Designing an antibody against a type II secretion system chaperone protein

The chemical problem at this site was its mixed surface. The target's helices set leucines among arginines, lysine and acidic residues, so a binder had to cover greasy side chains without stranding the charges beside them. The reported structures and binding effects are computed predictions, and none was measured.

Target: MTQIYDASPKELAAMAQRYLRDGILSRATYCYERLMYLGCLRRTGYLRLALVYTKQGKDNAAERVLNRYRAIYKY

Starting antibody Fv: VH: EVQLVESGGGLVQPGGSLRLSCAASGFTFDDYAMNWVRQAPGKGLEWVANIWSLIDVDYYVDSVRGRFTISRDNAKNSLYLQMNSLRAEDTAVYYCARDLGPIPDLLFLFLGYWGQGTLVTVSS VL: DIQMTQSPSTLSASVGDRVTITCRASQSIFSNLAWYQQKPRKAPKLLIYKASTLESGVPSRFSGSGSGTEFTLTISSLQPDDFATYYCQQSSSQLYTFGGGTKVEIK

In silico complex, binder last:
């Protein structure tokens, strides 16, 4: 927990991708949400966060993130 | 109607290379993740790799990582699998498969449509 | 890797029987489980996704249940068309894995 809390945006992105690959969805969620809060979530990161929410059955959260993605990137 | 047609299978010696193709039609190819799944003769299904256009990510089963490369050409509605350093255990029918729905429909993650398969035999 | 343990590996049954196939995941996969039917020399066919949702065109005698680590496919009254091999598959991780399969044979 402490290492995730202190992680840089670059470290958070790498950790998120590893957690998502391995199906550790709660930790992937934390990393992507932290990146979004910091203003450091990139274009594909929004889609990965939506994927992570969808895998957890959090459909409303996935839709909110997809709507934010569409608004930013006019998709 | 959704159609997926694999080609490029055949007999190849150990250490050789082969390139599989999957021609897709009947849907907006760009919107979907595409997958390769294989089945050794008399054995179960094994997922091999996928490629996600919108997420810009591809994943591989560990046994093929570094030897196989999944790719796609969205202009040609085609999916590819480049197989290098082939081994006898790579002998299988290879299926092209599409997710049930695109990412925006929240129906991805499930292999809704499959091609007929193409046989790859790796033997001396 | 998330390992999927499917049981039984082979099952003998008669037309009209209730058939139950189980699949266990090595870690929670939430409801990210699909069931596929495969007949000899044919591609697999999706039956059930999200653990319990029937794919379009699939007969209502098929049902799926479970979440987390334990999942069940049930055929309420086995028909001649249902003699096939069934696979579960998880998509909770990005490294999808299948169960070993269950061959349903005529008794």
């Amino acid at each position: 927990m402490t290492q995730i809390y202190d992680a840089s945006p670059k470290e958070l992105a790498a950790m998120a991708q590893r957690y998502l690959r391995d199906g550790i969805l709660s930790r992937a969620t934390y990393c992507y949400e932290r990146l979004m809060y910091l203003g450091c979530l990139r274009r594909t990161g929004y889609l990965r966060l939506a994927l992570v929410y969808t895998k957890q059955g959090k459909d409303n959260a996935a839709e909110r993130v997809l709507n934010r993605y569409r608004a930013i990137y006019k998709y | 109607e959704v159609q997926l047609v694999e080609s490029g299978g055949g007999l190849v010696q150990p250490g050789g290379s082969l390139r599989l193709s999957c021609a897709a039609s009947g849907f907006t190819f760009d919107d979907y993740a595409m997958n390769w799944v294989r089945q050794a003769p008399g054995k179960g299904l094994e997922w091999v790799a996928n490629i996600w256009s919108l997420i810009d990510v591809d994943y591989y089963v560990d046994s093929v990582r570094g030897r196989f490369t999944i790719s796609r050409d969205n202009a040609k509605n085609s999916l590819y699998l480049q197989m290098n350093s082939l081994r006898a255990e790579d002998t299988a029918v290879y299926y092209c498969a599409r997710d049930l729905g695109p990412i925006p429909d929240l129906l991805f993650l499930f292999l809704g449509y499959w091609g007929q398969g193409t046989l790859v035999t790796v033997s001396s | 890797d998330i390992q999927m343990t499917q049981s039984p590996s082979t099952l003998s049954a008669s037309v009209g029987d209730r058939v139950t196939i189980t699949c266990r995941a090595s870690q929670s996969i939430f409801s990210n489980l699909a069931w596929y039917q495969q007949k000899p020399r044919k591609a697999p066919k999706l039956l059930i996704y999200k653990a319990s949702t029937l794919e379009s065109g699939v007969p209502s005698r098929f049902s799926g249940s479970g979440s987390g680590t334990e999942f069940t496919l049930t055929i309420s009254s086995l028909q001649p068309d249902d003699f096939a091999t069934y696979y579960c598959q998880q998509s909770s991780s990005q490294l999808y894995t299948f169960g070993g399969g269950t061959k349903v044979e005529i008794k």

Numbering is sequential along each chain. Each mutant was built on the running best, initially the starting design, and compared with it.

1. With heavy-chain D31->A and light-chain S93->N, the binder was expected to bind less tightly. Heavy-chain D31 had only grazed target Y75, while light-chain S93 had rested against target D22. The mutant could not be placed reliably, so the cause remained unclear, and the starting design stayed.

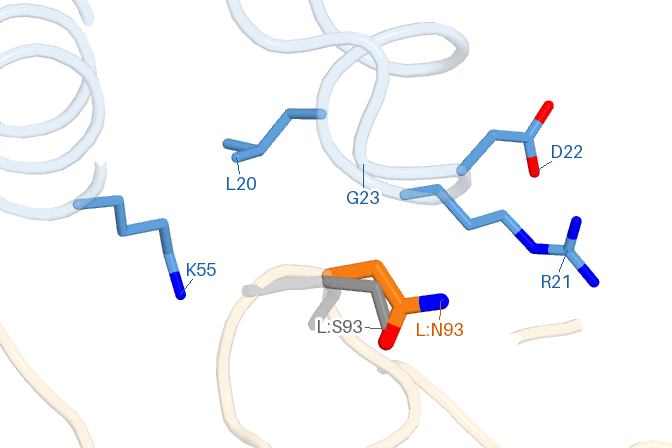
Light-chain S93->N near target R21, D22 and K55, with the old side chain gray, the new one orange and target residues blue. Only one of the repeated predictions is pictured each time, with dashes for its possible hydrogen bonds; only those that persist from model to model count as bonds in the text.

2. Predicted binding under heavy-chain L106->F and light-chain N32->S/S93->Y/L95->G was severely impaired. Heavy-chain L106 had touched target L66, light-chain N32 had hydrogen-bonded to the backbone of target K55, and light-chain S93 and L95 had lain against target D22 and R21. No dependable complex emerged. Shortening the side chains at 32 and 95 may have removed useful contacts.

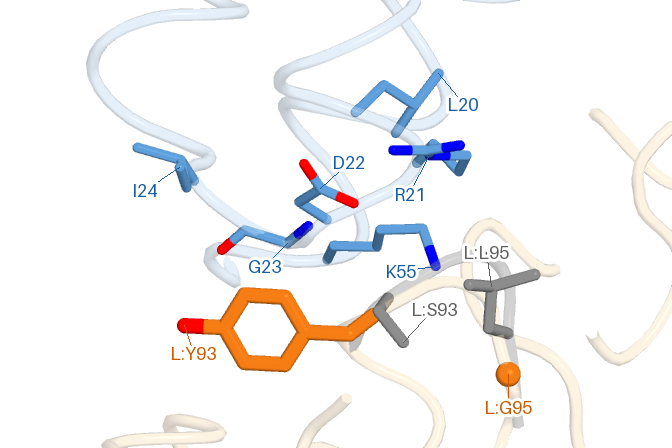
Light-chain S93->Y/L95->G overlaid on the earlier pose, near target R21 and D22.

3. The heavy-chain P104->T/F108->D and light-chain Q27->F/F30->L mutant's modelled grip was far looser than before. Heavy-chain F108 had covered target L51, and light-chain F30 had met target L25 and Q56; the other replaced residues were marginal. A carboxylate facing leucine would be costly to bury, but without a trustworthy pose that was only a suspicion.

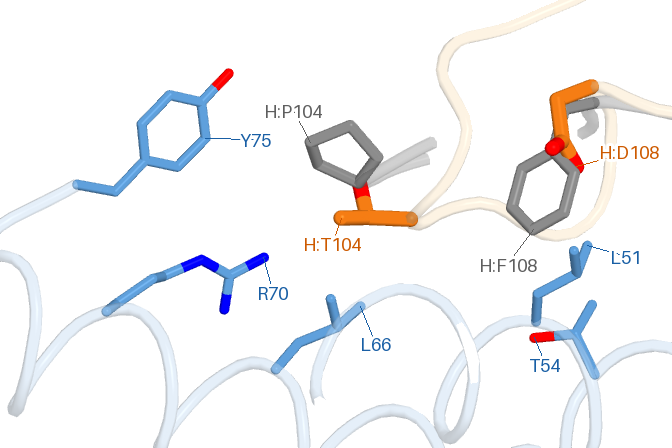
Heavy-chain P104->T/F108->D overlaid on the earlier pose, near target L51, L66 and R70.

4. When heavy-chain F108->L and light-chain S92->D were introduced, the predicted complex was much weaker, with no settled arrangement. Leucine kept heavy-chain 108 hydrophobic, though smaller. Light-chain S92 had bonded to target K55 through its backbone, so aspartate might have disturbed the loop despite its complementary charge. The two effects could not be separated.

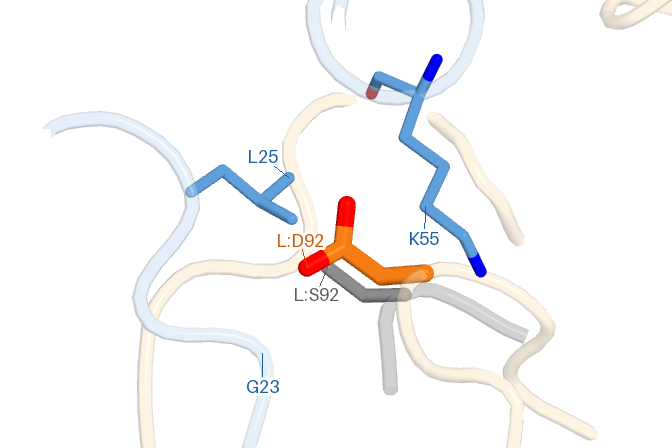
Light-chain S92->D overlaid on the earlier pose, near target G23, L25 and K55.

5. Given heavy-chain I103->K and light-chain S92->P/S93->K/L95->V, the binder was predicted to bind far worse. Heavy-chain I103 had merely brushed target L66, whereas the light-chain residues had met target K55, D22 and R21. Proline restricts the backbone, and lysine added positive charge near a basic patch. Either could have hurt, but the mutant's position was too uncertain to tell.

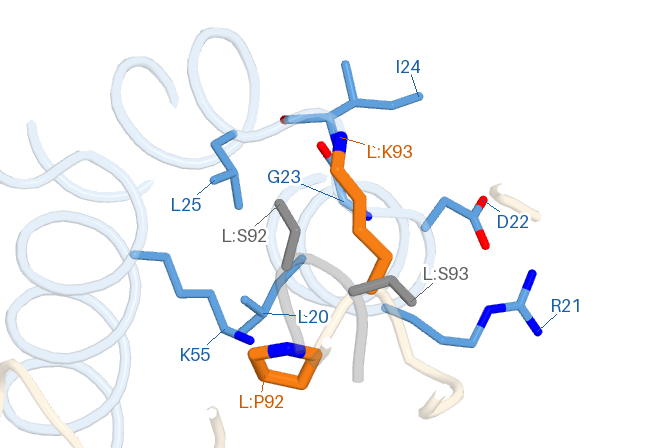
Light-chain S92->P/S93->K overlaid on the earlier pose, near target R21, D22 and K55.

6. With heavy-chain I55->L/P104->V/D105->R/L107->F, the binder was expected to bind more tightly, and it became the running best. Heavy-chain L55 kept isoleucine's contact and backbone hydrogen bond with target R48 while also reaching target L47 and L51. Heavy-chain V104, where proline had hardly touched, nestled against target Y69 and Y75 and formed a backbone bond to target R70. Heavy-chain R105 and F107 made little or no contact, and heavy-chain R65 no longer crowded the like-charged target R21. Broader hydrophobic coverage plausibly helped, though no edit was isolated.

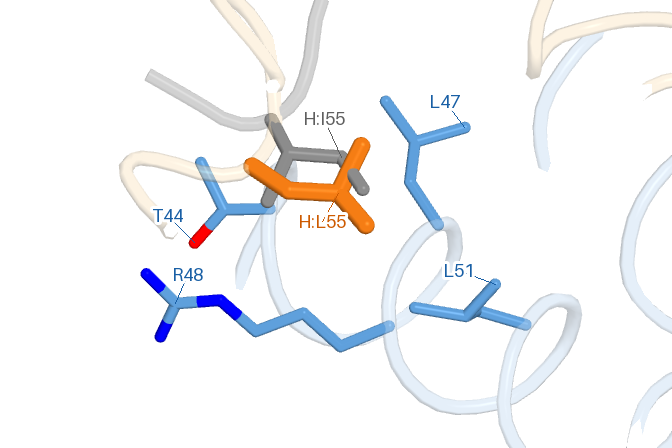
Heavy-chain I55->L beside target T44, L47, R48 and L51.

7. Predicted binding under heavy-chain L55->S/R105->I was impaired. Serine lost leucine's hold on target L47, R48 and L51, while position 105 stayed peripheral. The binder shifted, and heavy-chain F108 left target L51. Serine was probably too small and polar for this patch.

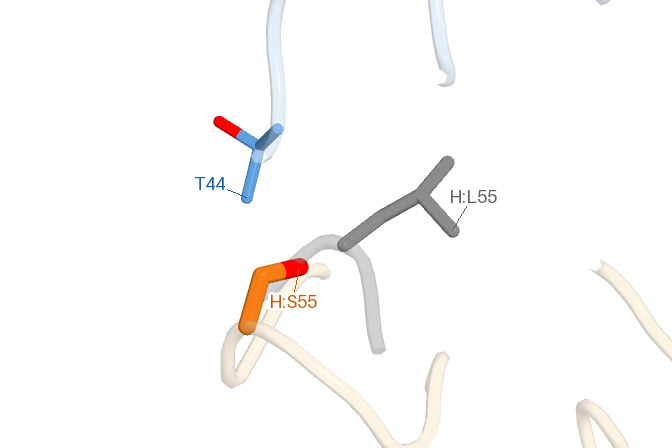
Heavy-chain L55->S near target T44, with the old binder overlaid on the new pose.

8. The heavy-chain L54->T/F108->I mutant's computed grip was about as tight as before, and the running best stayed. Heavy-chain T54 still touched target L47, but I108 gave up phenylalanine's contacts with target L51 and T54. The ring therefore seemed dispensable in this background, though the contacts did not explain why.

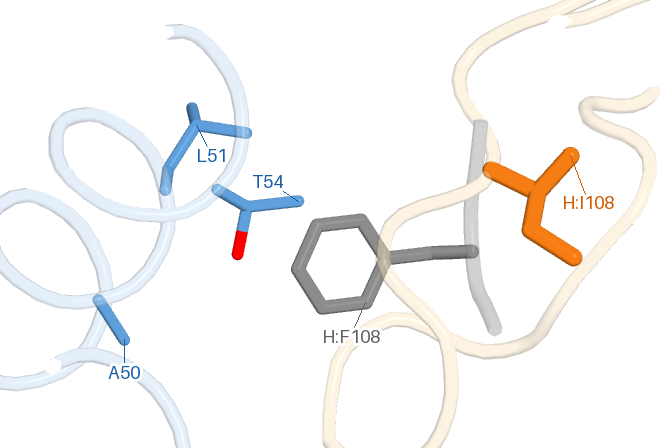
Heavy-chain F108->I near target A50, L51 and T54.

9. When heavy-chain L55->F/V104->I and light-chain F30->S/S93->K were introduced, the modelled complex was far weaker and had no reliable geometry. Both heavy-chain edits enlarged residues already seated on the target. In the light chain, serine removed the ring lying against target Q56 and G57, and lysine replaced a residue bonded to target K55. Crowding, lost surface or repulsion could each have contributed.

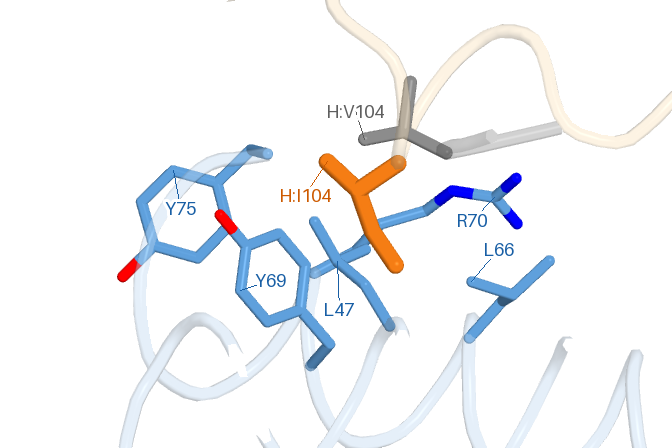
Heavy-chain V104->I near target L47, Y69, R70 and Y75.

10. Given light-chain F30->G/N32->S, the binder was predicted to bind far worse, and no convincing pose was found. Light-chain F30 had covered target Q56 and G57, and N32 had bonded to the backbone of target T54 and K55. With both edits in CDR-L1, that loop's hold on the end of this helix looked important.

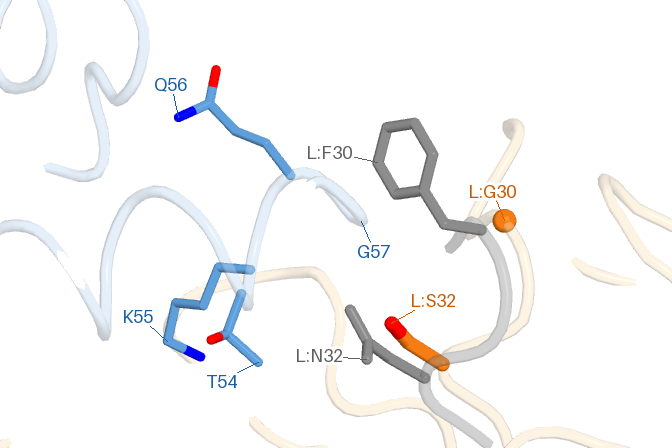
Light-chain F30->G/N32->S near target T54, K55, Q56 and G57.

11. With heavy-chain L54->Q/L55->M and light-chain N32->Q/S91->D, the binder was expected to bind less tightly. Heavy-chain M55 kept leucine's contacts, and light-chain D91 gained a salt bridge to target K55. However, heavy-chain Q54 only skimmed target L47, light-chain Q32 lost the bond to the target K55 backbone, and heavy-chain R65 again approached target R21. These costs apparently outweighed the added charge pairing.

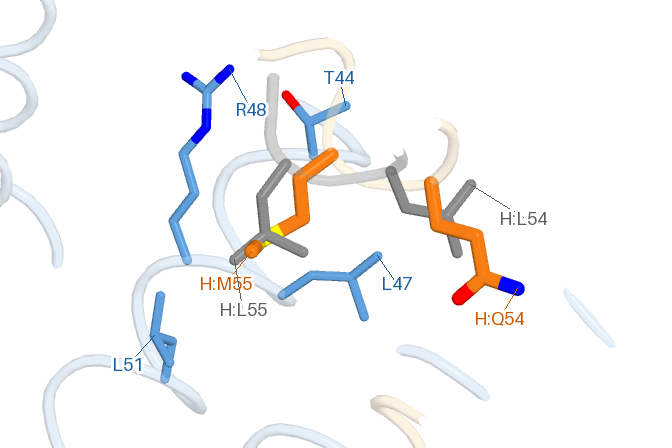
Heavy-chain L54->Q/L55->M beside target T44, L47, R48 and L51.

12. Predicted binding under light-chain I29->V/Q94->N was improved, giving a new running best. Position 29 had no lasting target contact either way. Light-chain Q94 had bonded to the backbone of target G23, whereas N94 bonded to that of target L20 and R21. The shorter amide probably fitted better, although an indirect effect of V29 remained possible.

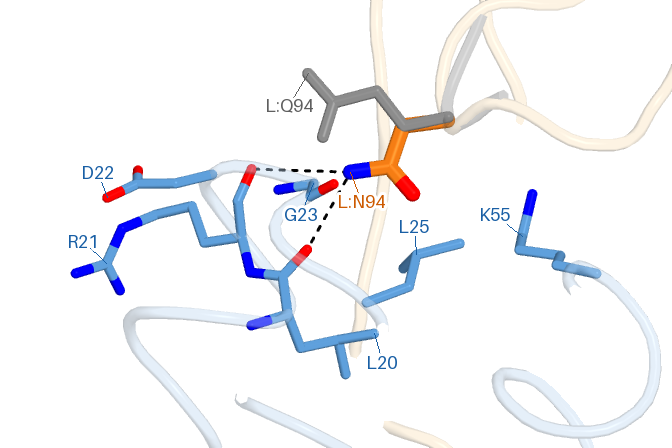
Light-chain Q94->N near target L20, R21 and G23.

13. The heavy-chain L55->Y/R105->L mutant's modelled grip was looser than before. Tyrosine lay against target R43, T44 and L47, abandoning leucine's contacts with target R48 and L51, while heavy-chain 105 lost its faint contact. The binder moved, pulling heavy-chain L54 and I103 off target L47. The ring was likely too bulky for leucine's place.

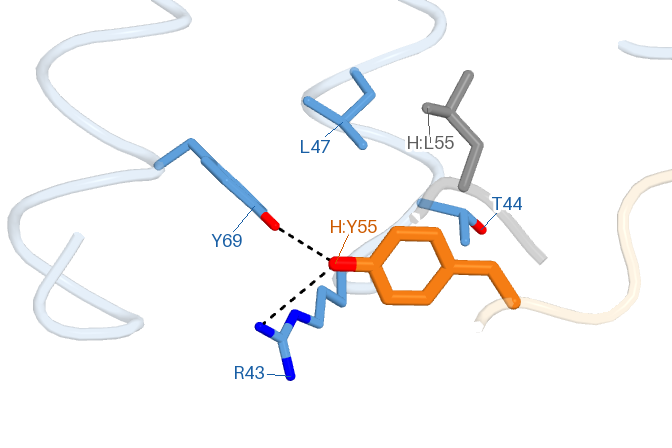
Heavy-chain L55->Y near target R43, T44 and L47, with the old binder overlaid on the new pose.

14. When heavy-chain V57->L/L106->S and light-chain F30->Y/Y96->E were introduced, the predicted complex was tighter, and all were carried forward. Heavy-chain L57 settled against target L20 and R21, going beyond valine's glancing contact, and heavy-chain D56, D58 and Y59 also engaged that arginine. Heavy-chain S106 traded a slight touch on target L66 for a hydrogen bond to target E63. Light-chain Y30 kept phenylalanine's contacts, and E96 had no steady partner. Enclosing target R21 and satisfying E63 plausibly shared the credit.

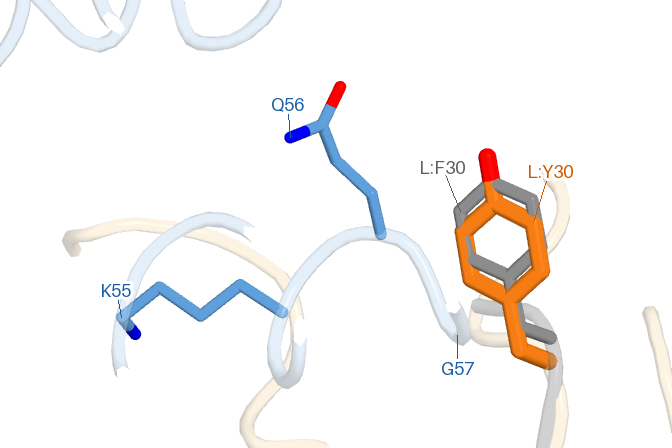
Light-chain F30->Y beside target K55, Q56 and G57.

15. Given heavy-chain L54->F/D56->T/S106->I and light-chain S93->F, the binder was predicted to bind worse. Heavy-chain T56 added hydrogen bonds to target Q17 and R48, and light-chain F93 kept its backbone bond to target K55. But heavy-chain F54 sat only loosely by target L47, I106 could not bond to target E63, and light-chain S91 let go of target K55. Those losses seemingly dominated.

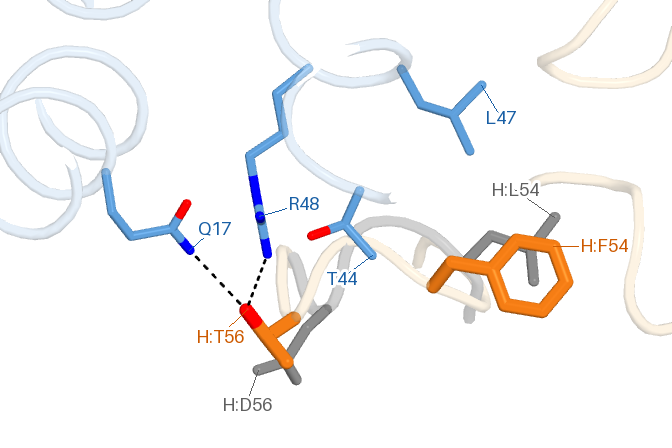
Heavy-chain L54->F/D56->T near target Q17, T44, L47 and R48.

The best design overall came from mutant 14 and was predicted to bind far better than the start. It carried heavy-chain I55->L/V57->L/P104->V/D105->R/L106->S/L107->F and light-chain I29->V/F30->Y/Q94->N/Y96->E.

Final design: VH: EVQLVESGGGLVQPGGSLRLSCAASGFTFDDYAMNWVRQAPGKGLEWVANIWSLLDLDYYVDSVRGRFTISRDNAKNSLYLQMNSLRAEDTAVYYCARDLGPIVRSFFLFLGYWGQGTLVTVSS VL: DIQMTQSPSTLSASVGDRVTITCRASQSVYSNLAWYQQKPRKAPKLLIYKASTLESGVPSRFSGSGSGTEFTLTISSLQPDDFATYYCQQSSSNLETFGGGTKVEIK

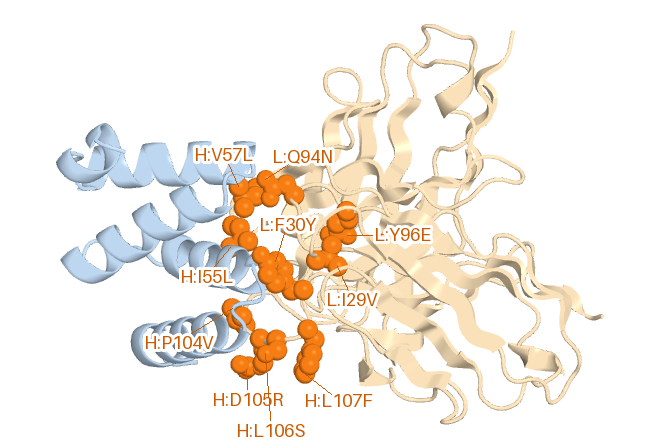
The final complex, with the target pale blue, the binder pale orange and side chains that differ from the start as orange spheres.

The predictions favored hydrophobic cover for target L47 and L51, with leucine at heavy-chain 55 and valine at 104, supported by heavy-chain W52, L54, I103, F108 and L109. Around target R21 they favored heavy-chain L57 and Y59 with an acid at 58, and near target E63 a small hydrogen-bonding residue at heavy-chain 106. In the light chain, they favored an aromatic ring at 30, asparagines at 32 and 94 to bond with the target backbone, and serines at 91 to 93 around target K55.

Things to avoid were serine or aromatics at heavy-chain 55, shrinking light-chain 30 or 32, and replacing those light-chain serines, although each was tested only alongside other edits. New salt bridges or hydrogen bonds did not improve predicted binding in mutants that also gave up established contacts.